# Exploring a nanobody's interface with SecB

The target is the protein-export chaperone SecB from Xenorhabdus.

Target sequence: MLLHLKSAQKKLQIVNVLIRDGYFSVNPEIKVTFMDKILSENKTKPQSYEAVTLAHELSTDDDENHAYVFDFDVSVRVVKIKESKDEDIDEKDVIYMINAQFEAFYTSKEKLTEEEIKAFSKNNVTYHAWPYWREFVQSACSRMGTQPLQIPMFKLK

Starting nanobody, numbered sequentially along the chain: EVQLVESGGGVVQPGGSLRLSCAASGFTVIKYLMSWVRQAPGKGPEWVSSIAGPNGRTLYADSVKGRFTISRDNSKNTLYLQMNSLRPEDTALYYCARDRLLKSGGKITVLSDHSSQGTLVTVSS

Computed backbone of the complex, before any changes:
């Protein structure tokens, strides 16, 4: 694992991180102008998801250049906390959600092995793309006119 | 401790249906990409289907599109594969896996850190 990760890190050069899909929405029973009131009147918590779901090894015209795109799926939703200790959340308890898929694009002068791709996919792609996700969340909250949702730092390890 | 335990395999006639289950413990299925993989006798592993994220985005291999449906029950922390219109070439050991995918040359490979042992599905007259 560590040897494969170090090898991948030496091979891969990041080119960009771009958004492929991004959306945010408010519960249809809620008027957006009342979002902060609803947030103040209810106990809430964020529920988050992130994963590198798919690595694409792309064809190139040049045998000396290799291209890799990693799909980085992220979402967060802010949900009402139910009065019971039961933490099961209904879809109707969702106040708002923010979702995105980013593409992290890398080049390499050497072809990566499956073990190198697997090792790099565990944390490094997420680490590189995380600032773009945090920015998207901040922008979404601003556009909805709601208090910022703080997305914690992603730590490598 | 992460565990994946599958069930639901058996013998079925062509055109029949089976539903496979994969019970997870030690983690929450909604927080991961979850996949079904099959391995036919004498062949390498073949990715079948995946489901990911709170919105339940699904992916299917071309060979099973329209016939198989992946789903999950978050309250039971369980992954399912509904297999309809089964064919003899669907005969394989089916197992579930957690983690991510690699697409290269049109082929998808599961890059898993945890998988179940497998349940045999036999489609035969």
């Amino acid at each position: 694992m560590l040897l494969h990760l170090k090898s991948a890190q030496k091979k891969l050069q990041i080119v960009n991180v771009l958004i492929r899909d991004g959306y945010f929405s408010v519960n249809p029973e809620i008027k957006v102008t009342f979002m902060d009131k609803i947030l103040s009147e209810n106990k809430t918590k964020p529920q988050s998801y992130e994963a590198v779901t798919l690595a694409h090894e792309l064809s190139t015209d040049d045998d000396e250049n290799h291209a890799y795109v990693f799909d980085f799926d992220v979402s967060v939703r802010v949900v009402k906390i139910k009065e019971s200790k039961d933490e099961d959340i209904d879809e109707k308890d969702v106040i708002y959600m923010i979702n995105a898929q980013f593409e992290a694009f890398y080049t390499s002068k050497e072809k990566l092995t499956e073990e190198e791709i697997k090792a790099f996919s565990k944390n490094n792609v997420t680490y590189h793309a995380w600032p773009y996700w945090r920015e998207f969340v901040q922008s979404a909250c601003s556009r909805m006119g709601t208090q910022p949702l703080q997305i914690p730092m992603f730590k490598l390890k | 401790e992460v565990q994946l335990v599958e069930s639901g395999g058996g013998v079925v006639q062509p055109g029949g249906s089976l539903r496979l289950s994969c019970a997870a413990s030690g983690f929450t299925v909604i927080k991961y990409l979850m996949s079904w993989v099959r391995q036919a006798p004498g062949k390498g592993p073949e990715w079948v289907s995946s489901i990911a994220g709170p919105n339940g985005r699904t992916l299917y291999a071309d060979s099973v599109k329209g016939r198989f449906t992946i789903s999950r029950d978050n309250s039971k922390n369980t992954l399912y594969l509904q297999m309809n219109s089964l064919r003899p070439e669907d005969t394989a050991l089916y197992y579930c896996a957690r983690d991510r995918l690699l697409k290269s040359g049109g082929k998808i490979t599961v890059l898993s850190d945890h998988s179940s042992q497998g349940t045999l599905v036999t489609v035969s007259s």

Nothing here is measured in a lab: the structures and the effect of each substitution are computed predictions.

## 1. Binder Asn55

This mutant changes asparagine 55, which grazes the target's Tyr23, to glutamate. Is it predicted to bind more strongly or more weakly than the starting design?

More strongly, so it becomes the template, the design on which further substitutions are made. Glu55 hydrogen-bonds to Tyr23, probably because its longer side chain brings a good acceptor within reach of the hydroxyl.

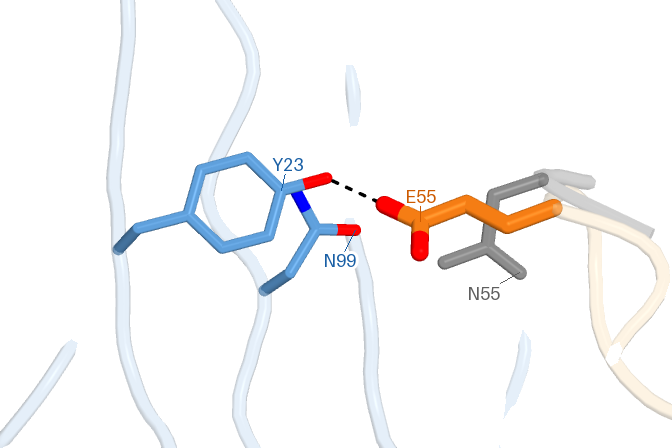
Asparagine 55 (gray) to glutamate (orange), with the target's Tyr23 and Asn99 in blue. Here and below, any dashes link polar atoms that lie close in one sampled model; the discussion ignores those that don't recur across predictions.

## 2. Binder Ala52

Ala52 lightly touches the target's Tyr49. Does binding benefit from changing alanine 52 to valine?

No, it is a predicted liability, and alanine stays. Valine only brushes the target's Tyr49, Thr53 and Asp73, while the binder's Gly53 loses its backbone hydrogen bond to Tyr49. The added bulk may displace the loop.

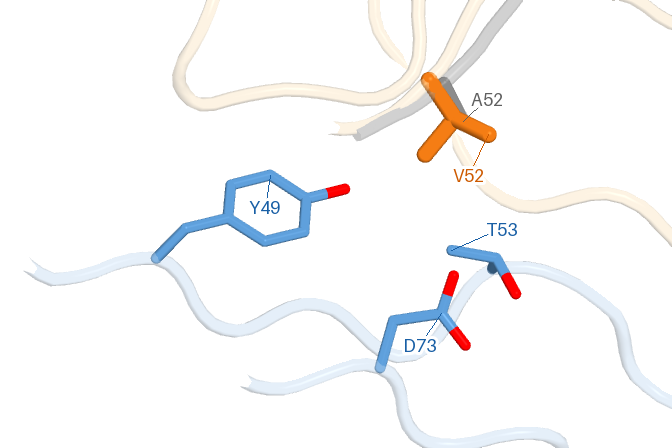
Alanine 52 to valine, with target residues Tyr49, Thr53 and Asp73.

## 3. Binder Lys31

Lys31 skims the target's Tyr49 and Glu50. Does changing lysine 31 to asparagine make a weaker or stronger partner?

Weaker, by prediction, so lysine remains. Asparagine makes the same faint contacts, which leaves the drop unexplained.

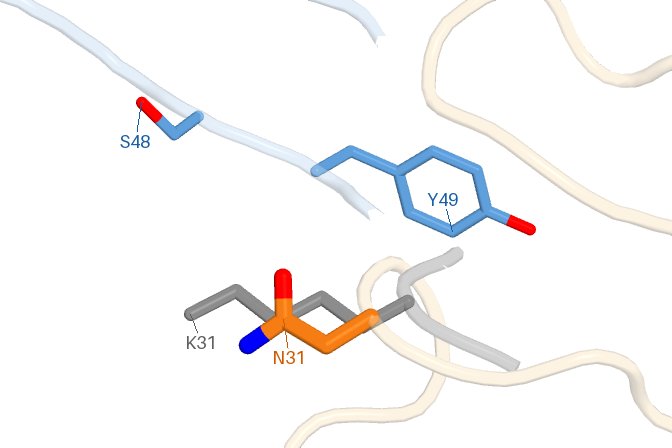
Lysine 31 to asparagine, with target residues Ser48 and Tyr49.

## 4. Binder Leu111

Leu111 rests against Glu114, Ile117 and Lys118 on a target helix. Would changing leucine 111 to tyrosine strengthen binding?

No, predicted binding weakens sharply, and the template is unchanged. The mutant cannot be placed reliably on SecB. Perhaps the rigid ring does not fit where leucine does.

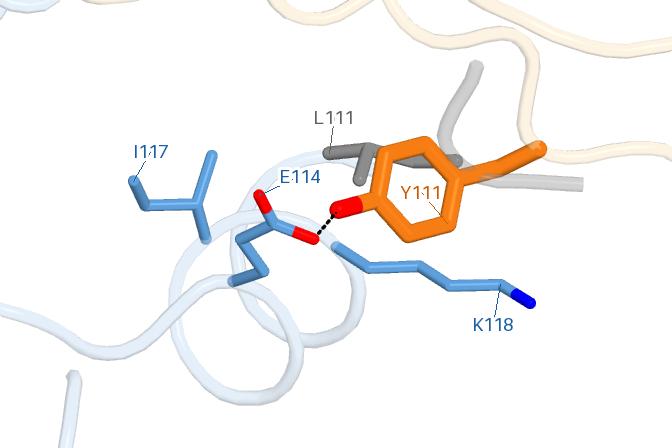
Leucine 111 to tyrosine, with target residues Glu114, Ile117 and Lys118.

## 5. Binder Leu102

Leu102 contacts both Ala55 on a target strand and Glu114 and Ile117 on the helix. Does changing leucine 102 to valine give a stronger binder or a weaker one?

A far weaker one is predicted, with no dependable binding geometry, so leucine stays. Valine is also hydrophobic but may be too short to span strand and helix.

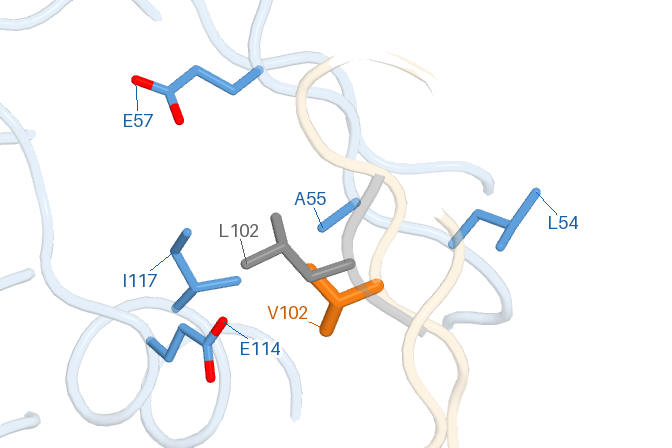
Leucine 102 to valine, with target residues Leu54, Ala55, Glu57, Glu114 and Ile117.

## 6. Binder Leu111

Is there any gain from changing leucine 111, which lies against the target's Glu114, Ile117 and Lys118, to valine?

None: predicted binding is much worse, the arrangement of the complex is uncertain, and leucine is retained. Since a larger and a smaller residue both fare badly, this patch seems to favor leucine's size and shape.

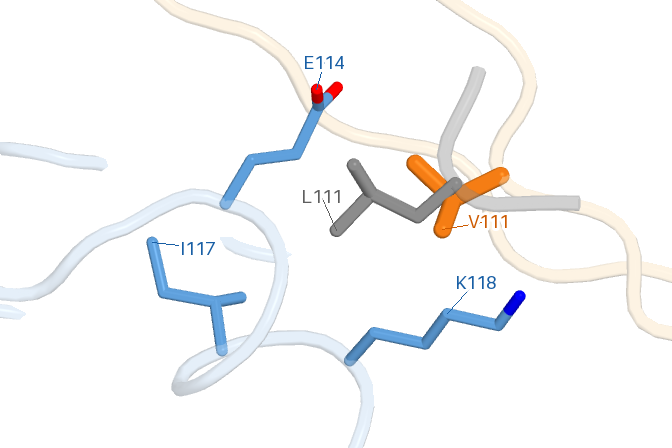
Leucine 111 to valine, with target residues Glu114, Ile117 and Lys118.

## 7. Binder Pro54

Pro54 sits against the target's Tyr49. Is the mutant that changes proline 54 to leucine a weaker or stronger partner?

Stronger, the prediction suggests, and it becomes the template. Leu54 keeps Tyr49 and also reaches the target's Gln47, Ser75 and Arg77, while the binder's Glu55 gains contact with target Met97.

This broader packing across the strands apparently outweighs two losses: the binder's Gly53 no longer hydrogen-bonds to Tyr49, and its Leu111 loses its packing against target Ile117.

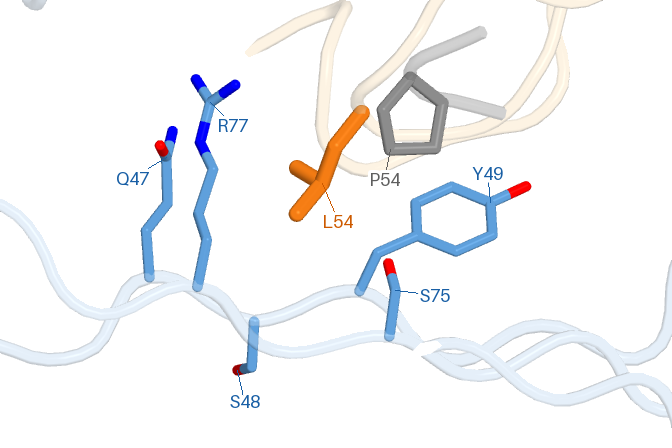
Proline 54 to leucine, with target residues Gln47, Ser48, Tyr49, Ser75 and Arg77.

## 8. Binder Leu101

Leu101 forms backbone-to-backbone hydrogen bonds with the target's Thr53 and Ala55 and leans on the target's Leu54. If the binder carried leucine 101 to isoleucine, would it hold more tightly?

No, computed binding falls steeply, leaving no trustworthy placement, and leucine stays. Isoleucine branches closer to the backbone, which may disturb the pairing with the target strand.

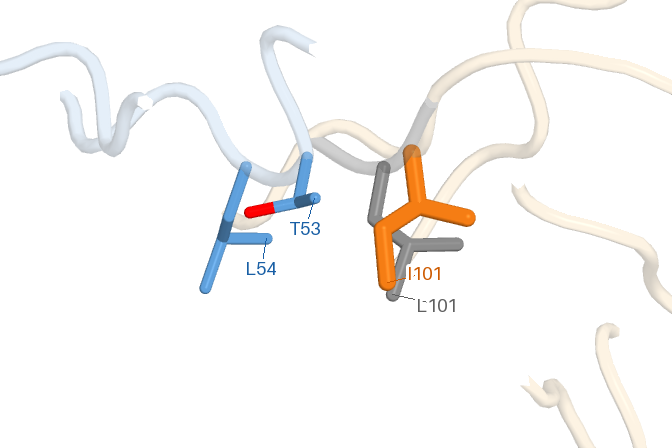
Leucine 101 to isoleucine, with target residues Thr53 and Leu54.

## 9. Binder Arg100

Arg100 hydrogen-bonds to the target's Ser121 and Val52 backbone, and lies against Thr53, Ser121 and Lys122. Which results from changing arginine 100 to aspartate, a stronger binder or a weaker one?

A weaker one is expected, so the template stands. Aspartate merely grazes the target's Val52, Thr53, Lys118 and Ser121, and is probably too short and polar for the site. The binder's Lys103 gains contact with target Leu54, but its Leu101 loses a backbone hydrogen bond to Thr53, and its Asp113 loses a salt bridge to Lys122.

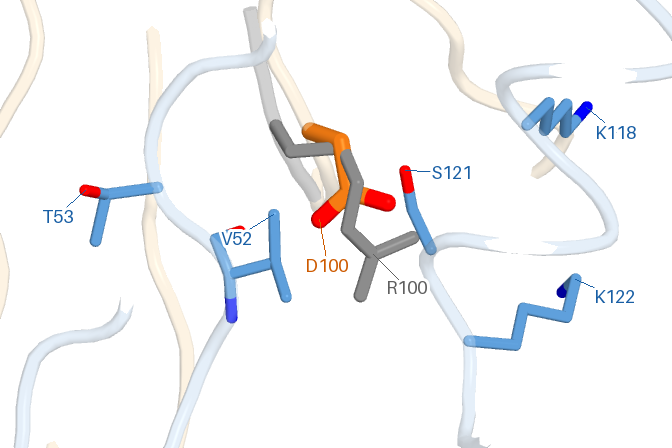
Arginine 100 to aspartate, with target residues Val52, Thr53, Lys118, Ser121 and Lys122.

## 10. Binder Arg57

Arg57 forms a salt bridge with the target's Asp73 in the starting design but has no consistent contact in this template. Does changing arginine 57 to valine help?

No, it carries a large predicted cost and is dropped. Valine finds no lasting contact either, and the binder's Leu111 even regains target Ile117, so the contacts do not explain the loss.

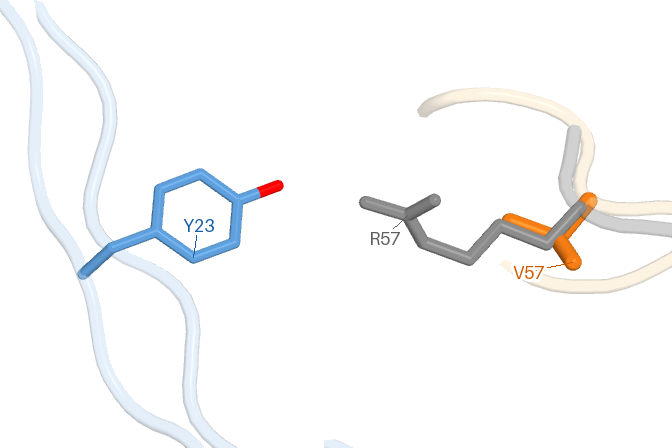
Arginine 57 to valine, with the target's Tyr23.

## 11. Binder Gly53

Gly53 makes only glancing contact with the target's Tyr49. Does changing glycine 53 to aspartate make a weaker or stronger partner?

Much weaker, as modelled, so glycine remains. Aspartate settles against Tyr49, but the binder's Arg100 loses its packing against target Thr53. The loop may need glycine's small size or backbone freedom.

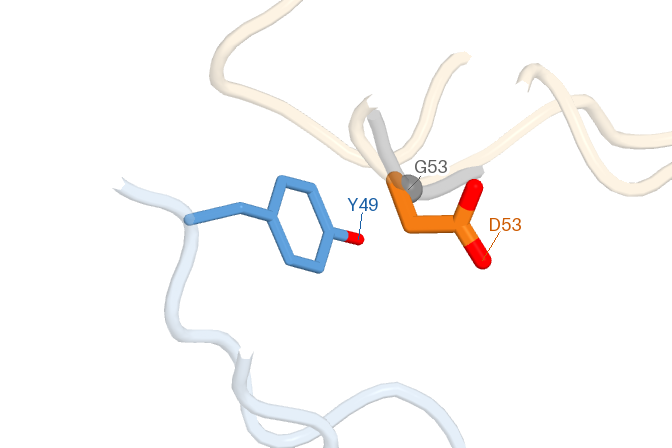
Glycine 53 to aspartate, with the target's Tyr49.

## 12. Binder Arg57

Arg57 still lacks a stable partner on the target. Would changing arginine 57 to leucine strengthen binding?

No, binding is predicted to weaken greatly, and arginine stays. Leucine makes no persistent contact, so again the contacts offer no explanation. Both hydrophobic replacements remove a positive charge, which might matter near the target's Asp73.

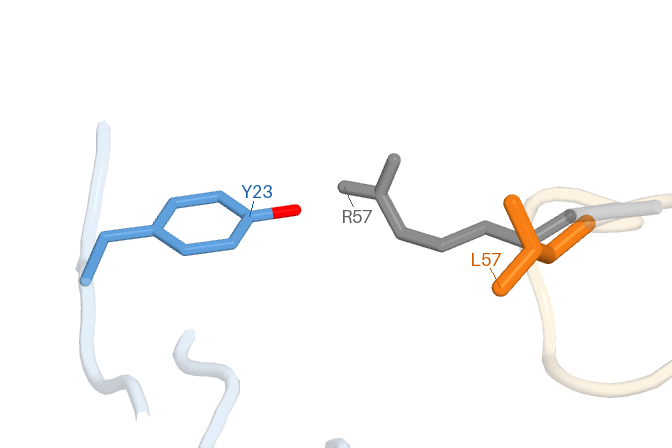
Arginine 57 to leucine, with the target's Tyr23.

## 13. Binder Arg100

Arg100 retains its hydrogen bonds to the target's Val52 and Ser121 and its packing against Thr53, Ser121 and Lys122. Does changing arginine 100 to methionine give a stronger binder or a weaker one?

A stronger one is predicted, and it becomes the template. Methionine gives up the hydrogen bonds and nestles against the target's Val52, Thr53, Ala55 and Ser121. The binder's Leu111 regains target Ile117, while its Leu54 loses target Gln47. Taken with the aspartate mutant, this suggests the site rewards a long, nonpolar side chain more than a charge.

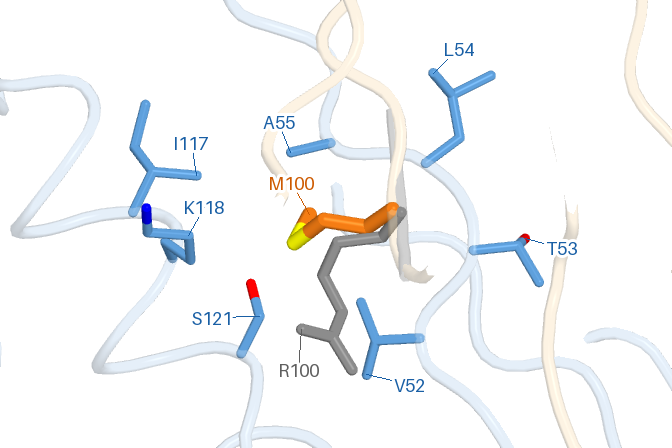
Arginine 100 to methionine, with target residues including Val52, Thr53, Ala55 and Ser121.

## 14. Binder Thr109

Thr109 has no regular contact with SecB. Is there any benefit in changing threonine 109 to lysine?

The prediction shows no clear benefit or harm, so threonine stays. Lysine lies against the target's Glu114 and forms a salt bridge with it. The cost of shedding water and immobilizing a flexible side chain may cancel the gain.

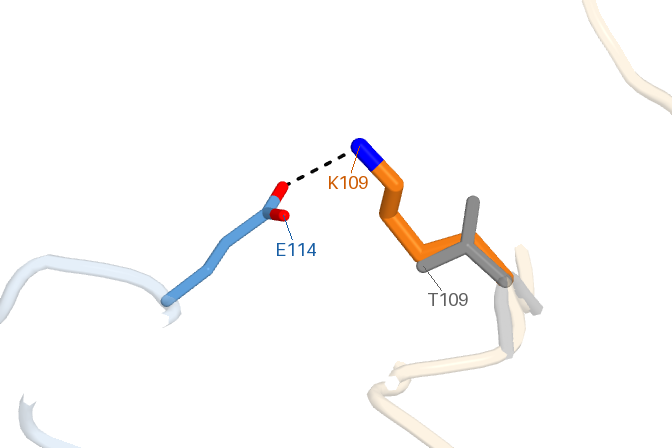
Threonine 109 to lysine, with the target's Glu114.

## 15. Binder Lys31

In this template, Lys31 hydrogen-bonds to the backbone of the target's Ser48. Does changing lysine 31 to glutamine make a weaker or stronger partner?

Apparently neither: predicted binding is about the same, and lysine is kept. Glutamine preserves the hydrogen bond, and the binder's Leu54 regains target Gln47. Reach may matter more than charge here, although the shorter asparagine comes from an earlier template.

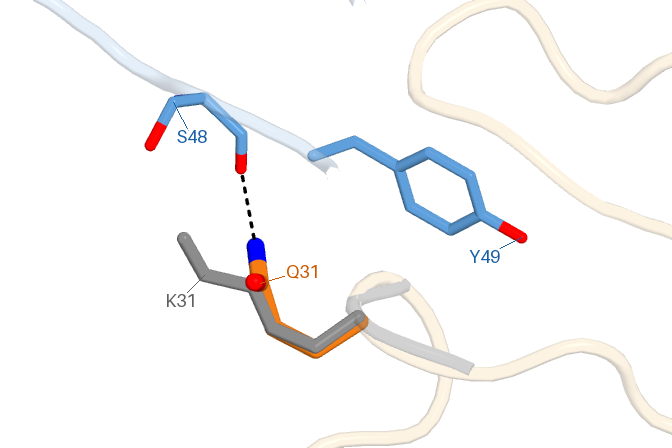
Lysine 31 to glutamine, with target residues Ser48 and Tyr49.

## What SecB wants from a binder

The best design combines asparagine 55 to glutamate, proline 54 to leucine and arginine 100 to methionine, and is predicted to bind far better than the starting nanobody.

Final sequence: EVQLVESGGGVVQPGGSLRLSCAASGFTVIKYLMSWVRQAPGKGPEWVSSIAGLEGRTLYADSVKGRFTISRDNSKNTLYLQMNSLRPEDTALYYCARDMLLKSGGKITVLSDHSSQGTLVTVSS

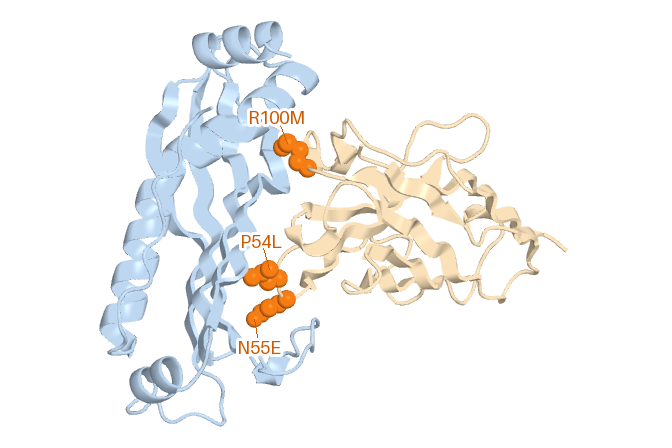
The final complex, with SecB pale blue, the nanobody pale orange and the substituted side chains as orange spheres.

The predictions favor a binder that pairs with the target strand from Thr53 to Glu57, using the backbones of its own Leu101 and Lys103, with its Ser104 also hydrogen-bonding to Glu57. Around this pairing they favor well-fitted nonpolar side chains: methionine at binder position 100 and leucine at 101, 102 and 111. The last two meet the target helix, where the binder's Asp113 forms salt bridges with Lys118 and Lys122.

At a second patch, they favor leucine at binder position 54, spread over the target's Ser48, Tyr49, Ser75 and Arg77, and glutamate at 55, hydrogen-bonded to target Tyr23. They also favor keeping the binder's Arg57, which again pairs with target Asp73 in the final design, and a long hydrogen-bond donor at 31.

The predictions argue against enlarging the binder's Ala52 or Gly53, placing aspartate at 100, making 57 hydrophobic, or reshaping the leucines at 101, 102 and 111, even conservatively. An added salt bridge, as at 109, need not improve predicted binding.